Target, PurS, a bacterial subunit of phosphoribosylformylglycinamidine synthase (residues unprefixed): MARVAVDVMLKPEILDPQGQAILGAIKRLGHTGVRSVRQGKHFELDVDGTLDDATLAMIEELAATLLSNPVIEDFVVRRSE

Starting antibody Fv (heavy chain H:, light chain L:, each numbered sequentially): VH: QVQLVQSGAEVKKPGSSVKVSCKASGGSSSSPTFSWVRQAPGQGLEWMGWILSGIGLTNYAQKFQGRVIITADESSNTAYMELNSLKSEDTAVYYCAKRKYKPKKGEFRSPTFQFDIWGQGTMVTVSS VL: DIVLTQTPLSLPVSLGDQASISCRSSQSLVGGKGNNLLHWYLQKPGQSPKLLIYKVSNRASGVPDRFSGSGSGTDFTLKISRVEAEDLGVYFCSQLSNSKQITFGAGTKLELK

Here is the predicted structure of the unmutated complex.
């Protein structure tokens, strides 16, 4: 069994309204040292067997199609050791 | 190189169903997703849906929701498109397509979902 | 669904001419410049479509540099700097929408005068 992490973030050019709202709240509380806030999604998948190239391609396609929206988001797949 | 080979031409009656197959063979650098696109004679291209082989996750075009069933057999590297309740307007060449793909762990991915690889097409004629 | 409108529908040319094909979307495509998921295909008579340009401006493998793509938002253009006989056929644009739906333009036929 292999453990895989998938992180999903909005593309840099896409406005993150929740991140902007959080940044605004931080500033209203008087904390001006934070320059930006961006929110993402984190998924952990437990996968039977080994992560060969075919399985990794399947997981990356799943990330591209189900776990993210490829129009507005990027993703990265990492193996947990 | 990956090749997509489709089943042969079919003639169908209105109200019946058709099931077209698409087998991927050759190279290994392609996405596990199979897509289906059709083209009526003298007309443009119309996307029908896709399947992520192995998992069975599907995404159908709204126009075909309820009439199309896309399936796959991972062991034979084959996808199937079944279209039900056929009408004369369903007369078309049906293509399967895939994108080239090579996994890369540890890098941000920005997939583009273009169709790099196309089958030869399957003519389906619906007539009484 | 996003409608892609191609103009012209037919483009008669002489060999060696520059050709320009427009694809306009009914809604501004999401993403910054160069990141719109808009692609171009060529279908020669009796053949399956073949990818030419992906993500607005990136040439697919084996596509000559006389083909170029540009645009953003609602307006996209495919240009051929010097038309050759092998370039004749029907050109389609396509897009992937935010709702994960794919649509194609109606096509532009590039043909000899």
């Amino acid at each position: 069994m292999a453990r895989v992490a998938v992180d999903v973030m909005l593309k840099p050019e896409i406005l993150d309204p929740q991140g902007q709202a959080i940044l605004g709240a931080i500033k209203r509380l008087g904390h001006t040292g934070v320059r930006s806030v961006r929110q993402g999604k984190h998924f952990e998948l437990d996968v039977d067997g080994t992560l060969d190239d075919a399985t990794l391609a399947m997981i990356e396609e799943l990330a591209a199609t189900l776990l993210s929206n490829p129009v507005i988001e990027d993703f990265v797949v990492r193996r947990s050791e | 190189q990956v090749q997509l080979v489709q089943s042969g031409a079919e003639v169908k009656k209105p109200g019946s169903s058709v099931k077209v197959s698409c087998k991927a063979s050759g190279g290994s650098s392609s996405s596990p997703t199979f897509s289906w696109v059709r083209q009526a004679p003298g007309q443009g291209l119309e996307w029908m849906g896709w399947i992520l082989s192995g998992i069975g996750l599907t995404n159908y075009a709204q126009k075909f929701q309820g009439r199309v069933i896309i399936t796959a057999d991972e062991s034979s590297n084959t996808a199937y498109m079944e279209l039900n309740s056929l009408k004369s307007e369903d007369t078309a060449v049906y293509y399967c397509a895939k994108r080239k793909y090579k996994p890369k762990k540890g890098e941000f991915r920005s997939p583009t979902f273009q169709f790099d690889i196309w089958g030869q097409g399957t003519m389906v004629t619906v007539s009484s | 669904d996003i409608v892609l409108t191609q103009t012209p529908l037919s483009l008669p040319v002489s060999l060696g001419d520059q050709a320009s094909i427009s694809c306009r979307s009914s809604q501004s495509l999401v993403g910054g410049k160069g990141n719109n998921l808009l692609h171009w295909y060529l279908q020669k008579p009796g053949q399956s479509p073949k990818l030419l340009i992906y993500k607005v401006s990136n040439r697919a493998s084996g596509v000559p540099d006389r083909f170029s793509g540009s645009g953003s938002g609602t307006d996209f253009t495919l240009k051929i700097s010097r038309v050759e006989a092998e370039d004749l056929g029907v050109y389609f644009c396509s897009q992937l929408s935010n709702s994960k739906q794919i649509t194609f333009g109606a096509g532009t036929k590039l043909e000899l005068k």

Nothing here comes from a binding experiment; every structure and outcome is a prediction.

## Trial 1: CDR-L3

Q: L:N98 hydrogen-bonds to the target's loop residue N69 through both backbone and side chain. Is L:N98G predicted to make the association less stable?

A: No, predicted stability is about the same, and the starting sequence remains the working design. Glycine keeps the backbone bond, which suggests that the side-chain bond adds little.

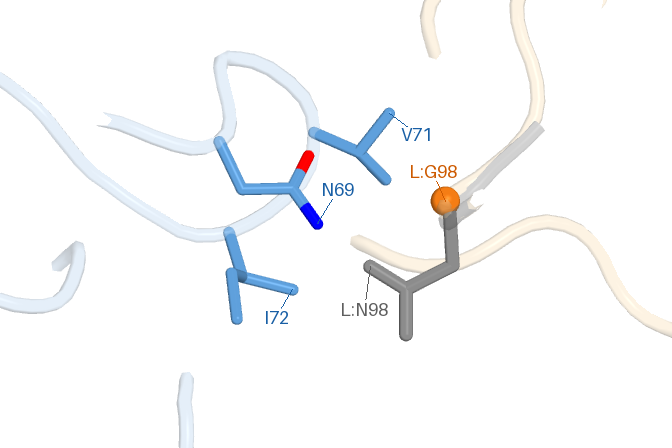
L:N98G near N69, V71 and I72, with the old side chain gray, the new one orange and target residues blue. The close-ups each come from a single predicted structure, whose polar contacts are dashed; a bond that most other predictions lack is treated as absent in the text.

## Trial 2: CDR-H1 and CDR-H3

Q: H:S31 hydrogen-bonds to E61 on a target helix, while H:F108 rests against M9 and the strand residues D74, F75 and V76. Is H:S31Y+H:F108Y tolerated without loss of predicted affinity?

A: Yes, predicted affinity even improves, and both mutations enter the working design. H:Y31 lies across A57, E60 and E61 and hydrogen-bonds to E60, whereas H:Y108 packs only on F75. Broader coverage of the helix is a plausible explanation, although neither mutation is tested alone.

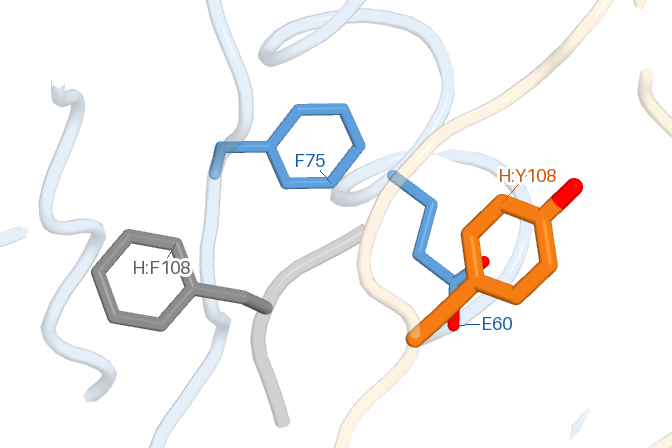
H:F108Y near E60 and F75, with the old binder laid onto the new pose.

## Trial 3: CDR-H2

Q: H:L57 leans on the helix residue L66. Is H:L57E a predicted gain, a loss or neutral for binding?

A: Neutral, so the working design keeps leucine. Glutamate also touches L66, perhaps because its methylene groups can stand in for leucine's hydrocarbon surface.

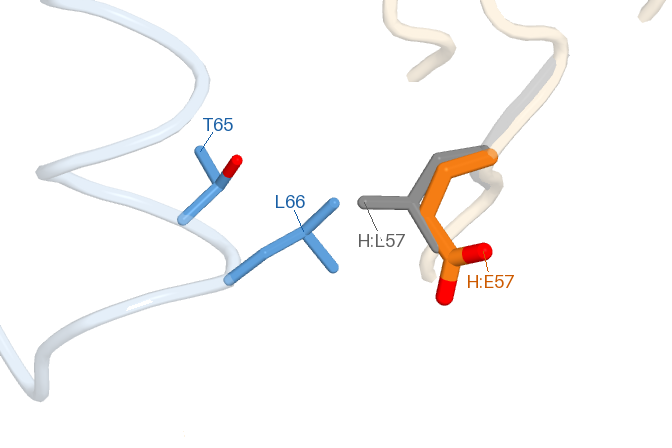
H:L57E beside T65 and L66.

## Trial 4: CDR-H3

Q: H:F113 covers A64, T65 and P70, where the helix gives way to a loop. Does H:F113R destabilize the modelled association?

A: Yes, the modelled association becomes less stable, and the mutation is dropped. Arginine abandons that patch for a salt bridge with E61. Meanwhile H:R99 loses its own bridge to E61, and packing by H:T33 on E61 and H:L52 on L62 disappears. The new charge seems merely to replace an existing partner, at the cost of useful nonpolar contact.

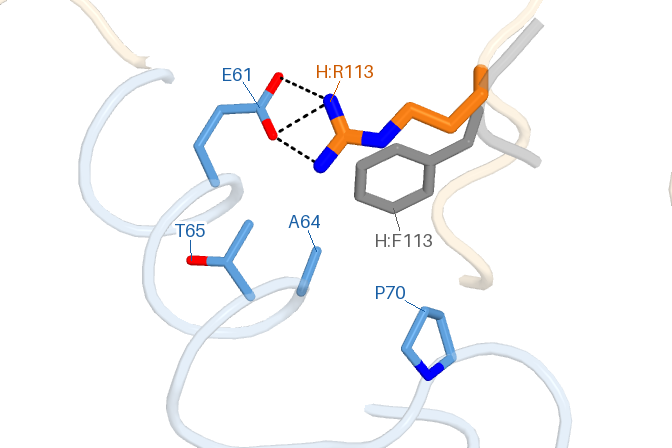
H:F113R among E61, A64, T65 and P70.

## Trial 5: CDR-L1

Q: L:G31 grazes the loop residues E13 and I14, and the backbone of L:G32 hydrogen-bonds to E13. Is L:G31D+L:G32S tolerated without loss of computed affinity?

A: No, computed affinity falls, and both glycines stay. L:D31 puts a negative charge close to E13, and L:S32 lacks the backbone bond. Despite some new packing elsewhere, bonds from L:N98 to N69 and L:K100 to S68 also vanish. Charge repulsion and reduced loop flexibility could each contribute.

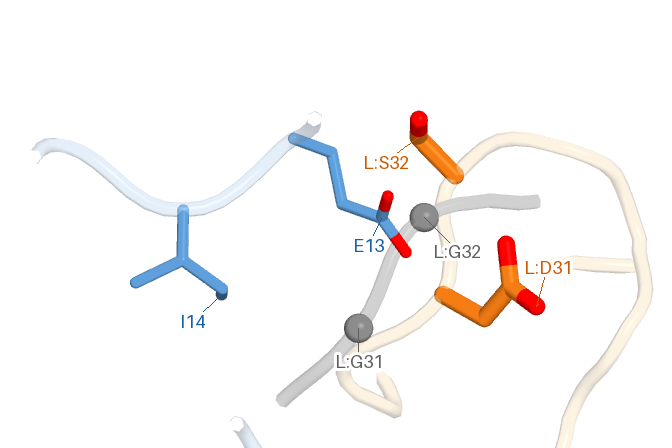
L:G31D+L:G32S next to E13 and I14.

## Trial 6: CDR-H1 and CDR-H3

Q: H:T33 packs against E61 and hydrogen-bonds to it, while H:R109 pairs backbone to backbone with F75. How should H:T33Y+H:R109K be labelled for predicted binding: gain, loss or neutral?

A: A large loss, and the working design is unchanged. The variant cannot be placed reliably on the target, so its contacts are unknown. Tyrosine may be too bulky for threonine's place against the helix, but the lysine cannot be ruled out as a cause.

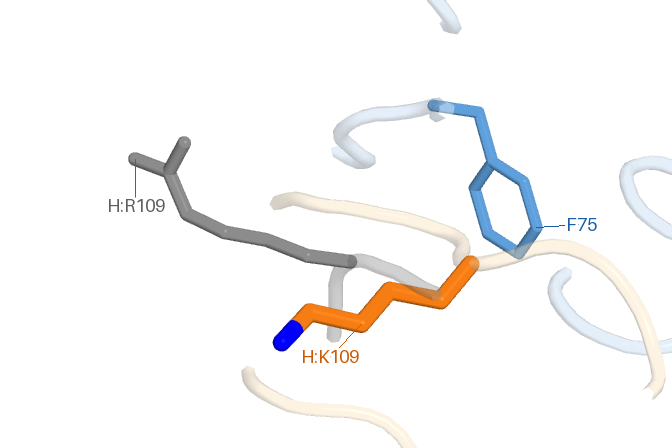
H:R109K near F75, with the variant laid onto the earlier design's pose.

## Trial 7: CDR-H3 and CDR-L1

Q: H:P111 sits against A64, P70 and F75, and L:V30 touches V71. Is H:P111F+L:V30F expected to make the association less stable?

A: Yes, it is expected to be less stable, and neither mutation is kept. H:F111 retains A64 and F75 but trades P70 for E61, while L:F30 adds I72. Packing is lost from H:T33 on E61, H:L57 on L66 and H:Y101 on E60. The added bulk may disturb the fit along the helix, though the two effects cannot be separated.

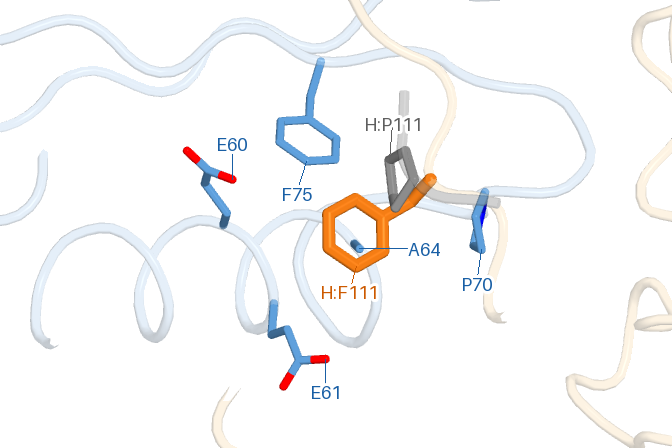
H:P111F with E60, E61, A64, P70 and F75.

## Trial 8: CDR-H2 and CDR-L3

Q: H:L57 contacts L66, and L:S97 only brushes V71. Can the design take H:L57S+L:S97Y without losing predicted affinity?

A: No, predicted affinity drops, so both are discarded. Neither new residue holds a consistent contact with the target. Although L:N35 now touches E13, the bonds from L:G32 to E13, L:N98 to N69 and L:K100 to T65 are gone. Serine is probably too short to reach L66 as leucine and glutamate do, and the tyrosine may unsettle the light-chain loops.

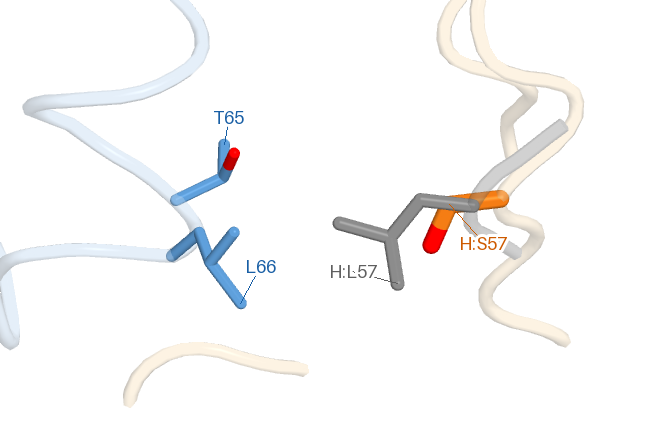
H:L57S near T65 and L66.

## Trial 9: CDR-H2 and CDR-L3

Q: H:L52 lies on the helix face formed by M58, E61 and L62. In the working design, L:N98 holds N69 through its backbone. Is H:L52F+L:N98L a gain, a loss or neutral for modelled binding?

A: A gain, and both mutations join the working design. H:F52 covers the same helix residues, while H:I55 loses touch with M58. L:L98 preserves the backbone bond, as glycine does, and adds packing on V71 and I72. Both side chains suit these largely hydrophobic surfaces, so either could be responsible.

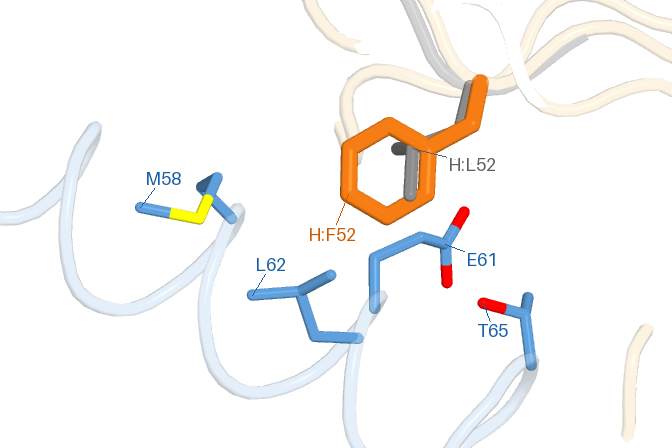
H:L52F against M58, E61, L62 and T65.

## Trial 10: CDR-H3

Q: H:E107 skims F75, V76 and V77. H:R109 now packs on E60 and F75, with a salt bridge to the former and a backbone bond to the latter. Does H:E107G+H:R109F lower the predicted stability of the complex?

A: No, predicted stability rises, and both are carried forward. H:F109 keeps the packing and the backbone bond, and H:G107 makes only glancing contact. H:K104 takes over the salt bridge to E60, though H:Y101 loses its hydrogen bond there. An aromatic neighbor may suit F75, and removing a glutamate may help against this acidic target. The results for this pair show that position 109 need not be positive.

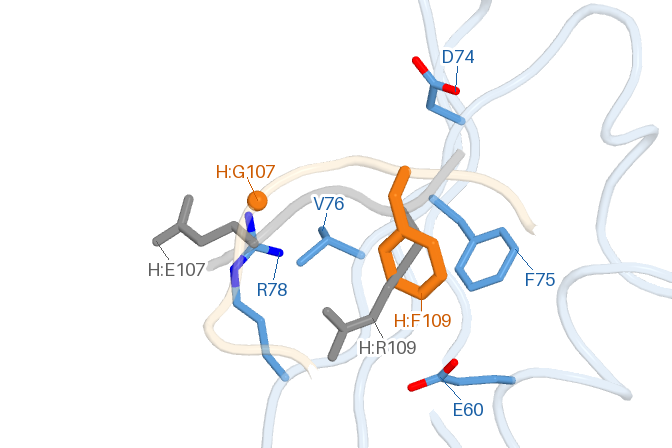
H:E107G+H:R109F near E60, D74, F75, V76 and R78.

## Trial 11: CDR-H2 and CDR-L1

Q: H:W50 rests on T65, and L:V30 on V71. Is H:W50H+L:V30W tolerated with no loss of expected affinity?

A: No, expected affinity declines, and the working design stands. Histidine makes no lasting target contact, and the H:K104 bridge to E60 is lost, while L:W30 spreads over I14, V71 and I72. Uncovering T65 may be costly. However, both variants with an aromatic residue at light-chain position 30 fare worse, so that bulk is also suspect.

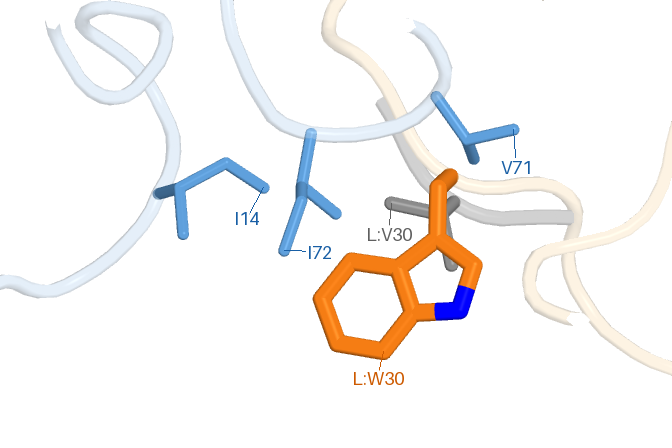
L:V30W beside I14, V71 and I72.

## Trial 12: CDR-H1

Q: H:T33 hydrogen-bonds to E61 through its side chain. For predicted binding, is H:T33L a gain, a loss or neutral?

A: A loss, so threonine stays. Leucine packs on E61 and bonds to it through the backbone, but has no hydroxyl to offer the carboxylate. H:S110 also loses its bond to the P70 backbone. Taken with the tyrosine variant in trial 6, this suggests that a small polar side chain fits best here.

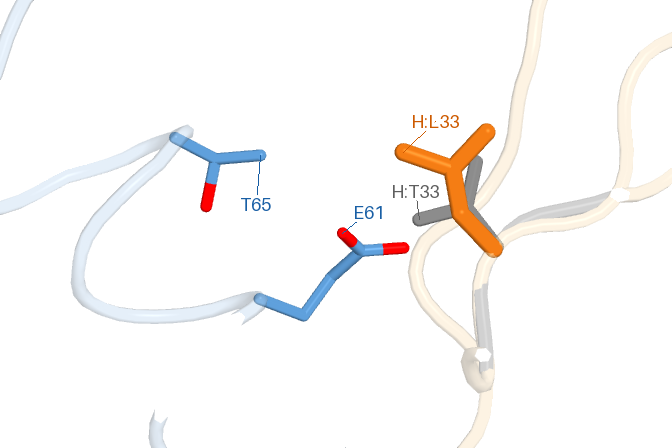
H:T33L near E61 and T65.

## Trial 13: CDR-H3

Q: H:Y108 now spans D7, M9, D74, F75 and V76. H:S110 hydrogen-bonds to K11, D74 and the backbone of P70. Does H:Y108R+H:S110N make the computed association less stable?

A: No, computed stability is about the same, and the pair is not adopted. H:R108 packs only on D74 and V76, and H:N110 is barely in reach of K11 and D74. New packing by H:P103 on D53, H:F109 on V77 and H:F113 on T65 may compensate, but the contacts do not clearly explain the tolerance.

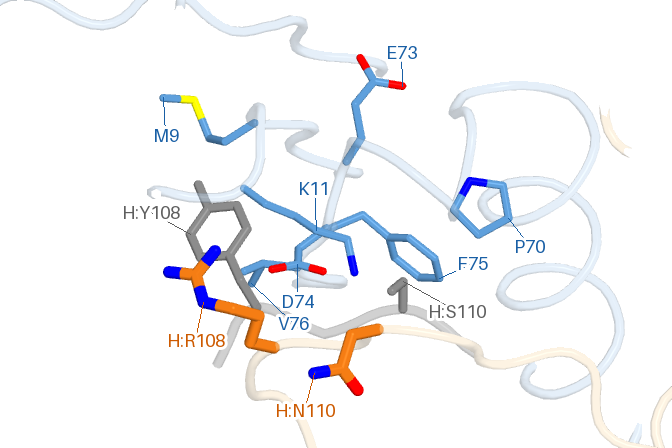
H:Y108R+H:S110N with M9, K11, P70, E73, D74, F75 and V76.

## Trial 14: CDR-H3

Q: H:R99 forms a salt bridge with E61. Is H:R99N tolerated without loss of modelled affinity?

A: No, modelled affinity is lost, and arginine is retained. The shorter, neutral asparagine has no stable target contact. The backbones of H:G54 and H:I55 bond to E61 instead, while H:Y31 loses its packing on A57 and its bond to E60. As in trial 4, the result suggests that this salt bridge helps position the heavy chain on the helix.

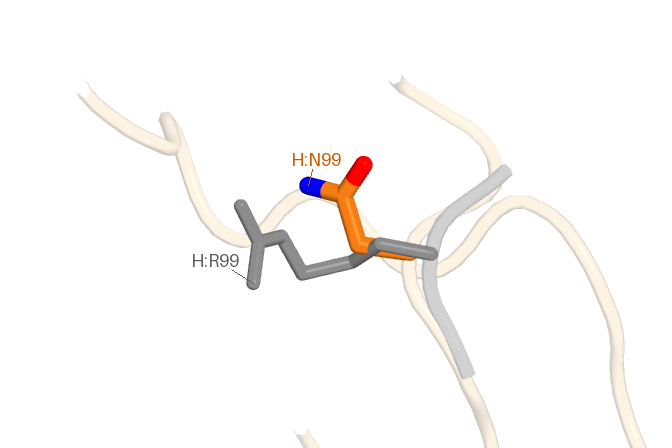
H:R99N, with the old binder laid onto the new pose and no target residue close enough to draw.

## Trial 15: CDR-L1

Q: L:V30 packs against the loop residue V71. Should L:V30I be labelled a predicted gain, a loss or neutral?

A: Neutral, and the working design keeps valine. Isoleucine makes the same contact and finds no new partner. A modest branched side chain appears sufficient.

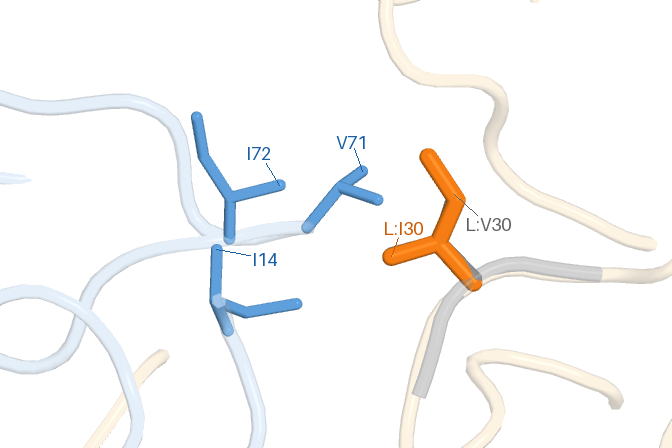
L:V30I near I14, V71 and I72.

## Trial 16: CDR-H3

Q: H:G106, which initially pairs with the backbone of V77, has no persistent target contact in the working design. Is H:G106F predicted to destabilize the association?

A: No, the association is predicted to become more stable, and the mutation is kept. Phenylalanine lies against L51 and the strand residues V77, R78 and R79. H:G107 gains a backbone pairing with V77 and H:Y108 a hydrogen bond to D74. These gains apparently outweigh losing the H:K104 salt bridge and H:Y108's packing on D7 and M9. The ring probably anchors the loop along the strand by covering previously unused surface.

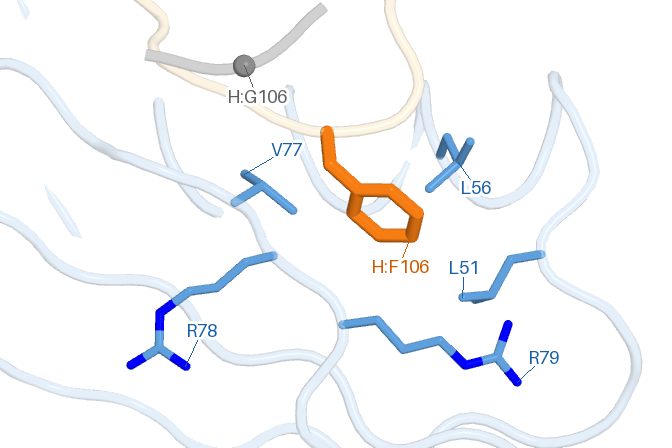
H:G106F with L51, L56, V77, R78 and R79, the old binder laid onto the new pose.

## What PurS wants from a binder

The best design carries H:S31Y+H:L52F+H:G106F+H:E107G+H:F108Y+H:R109F+L:N98L. It is predicted to bind far better than the start, with a confidently modelled interface.

Its sequence: VH: QVQLVQSGAEVKKPGSSVKVSCKASGGSSSYPTFSWVRQAPGQGLEWMGWIFSGIGLTNYAQKFQGRVIITADESSNTAYMELNSLKSEDTAVYYCAKRKYKPKKFGYFSPTFQFDIWGQGTMVTVSS VL: DIVLTQTPLSLPVSLGDQASISCRSSQSLVGGKGNNLLHWYLQKPGQSPKLLIYKVSNRASGVPDRFSGSGSGTDFTLKISRVEAEDLGVYFCSQLSLSKQITFGAGTKLELK

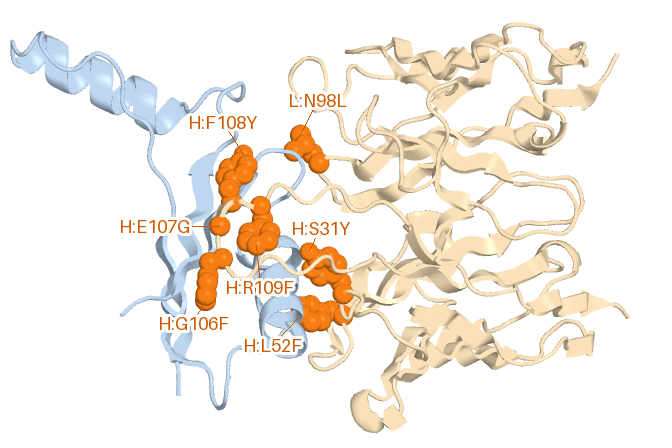
The whole final complex, with the target pale blue, the binder pale orange and side chains that differ from the start as orange spheres.

On the helix, the predictions favor giving E61 both a positive partner, H:R99, and a small hydroxyl-bearing one, H:T33. Around them, they favor aromatic cover: H:Y31 and H:Y101 at A57 and E60, H:F52 at M58 and L62, and H:W50 and H:F113 around T65. H:P111 fits compactly against A64 and F75.

Along the strand, they favor backbone pairing with F75 and V77, flanked by the rings of H:F109 and H:F106. Of the mutations kept, only H:G106F is shown to help on its own. At the N69–I72 loop, they favor aliphatic side chains such as L:V30 and L:L98, with the backbone bond to N69 preserved.

The predictions argue against removing the H:R99 charge, replacing H:F113 with a competing arginine, or enlarging H:T33. With less certainty, because these changes come in pairs, they also disfavor an acidic residue beside E13, aromatic bulk in place of H:P111 or L:V30, and side chains too short to reach T65 or L66.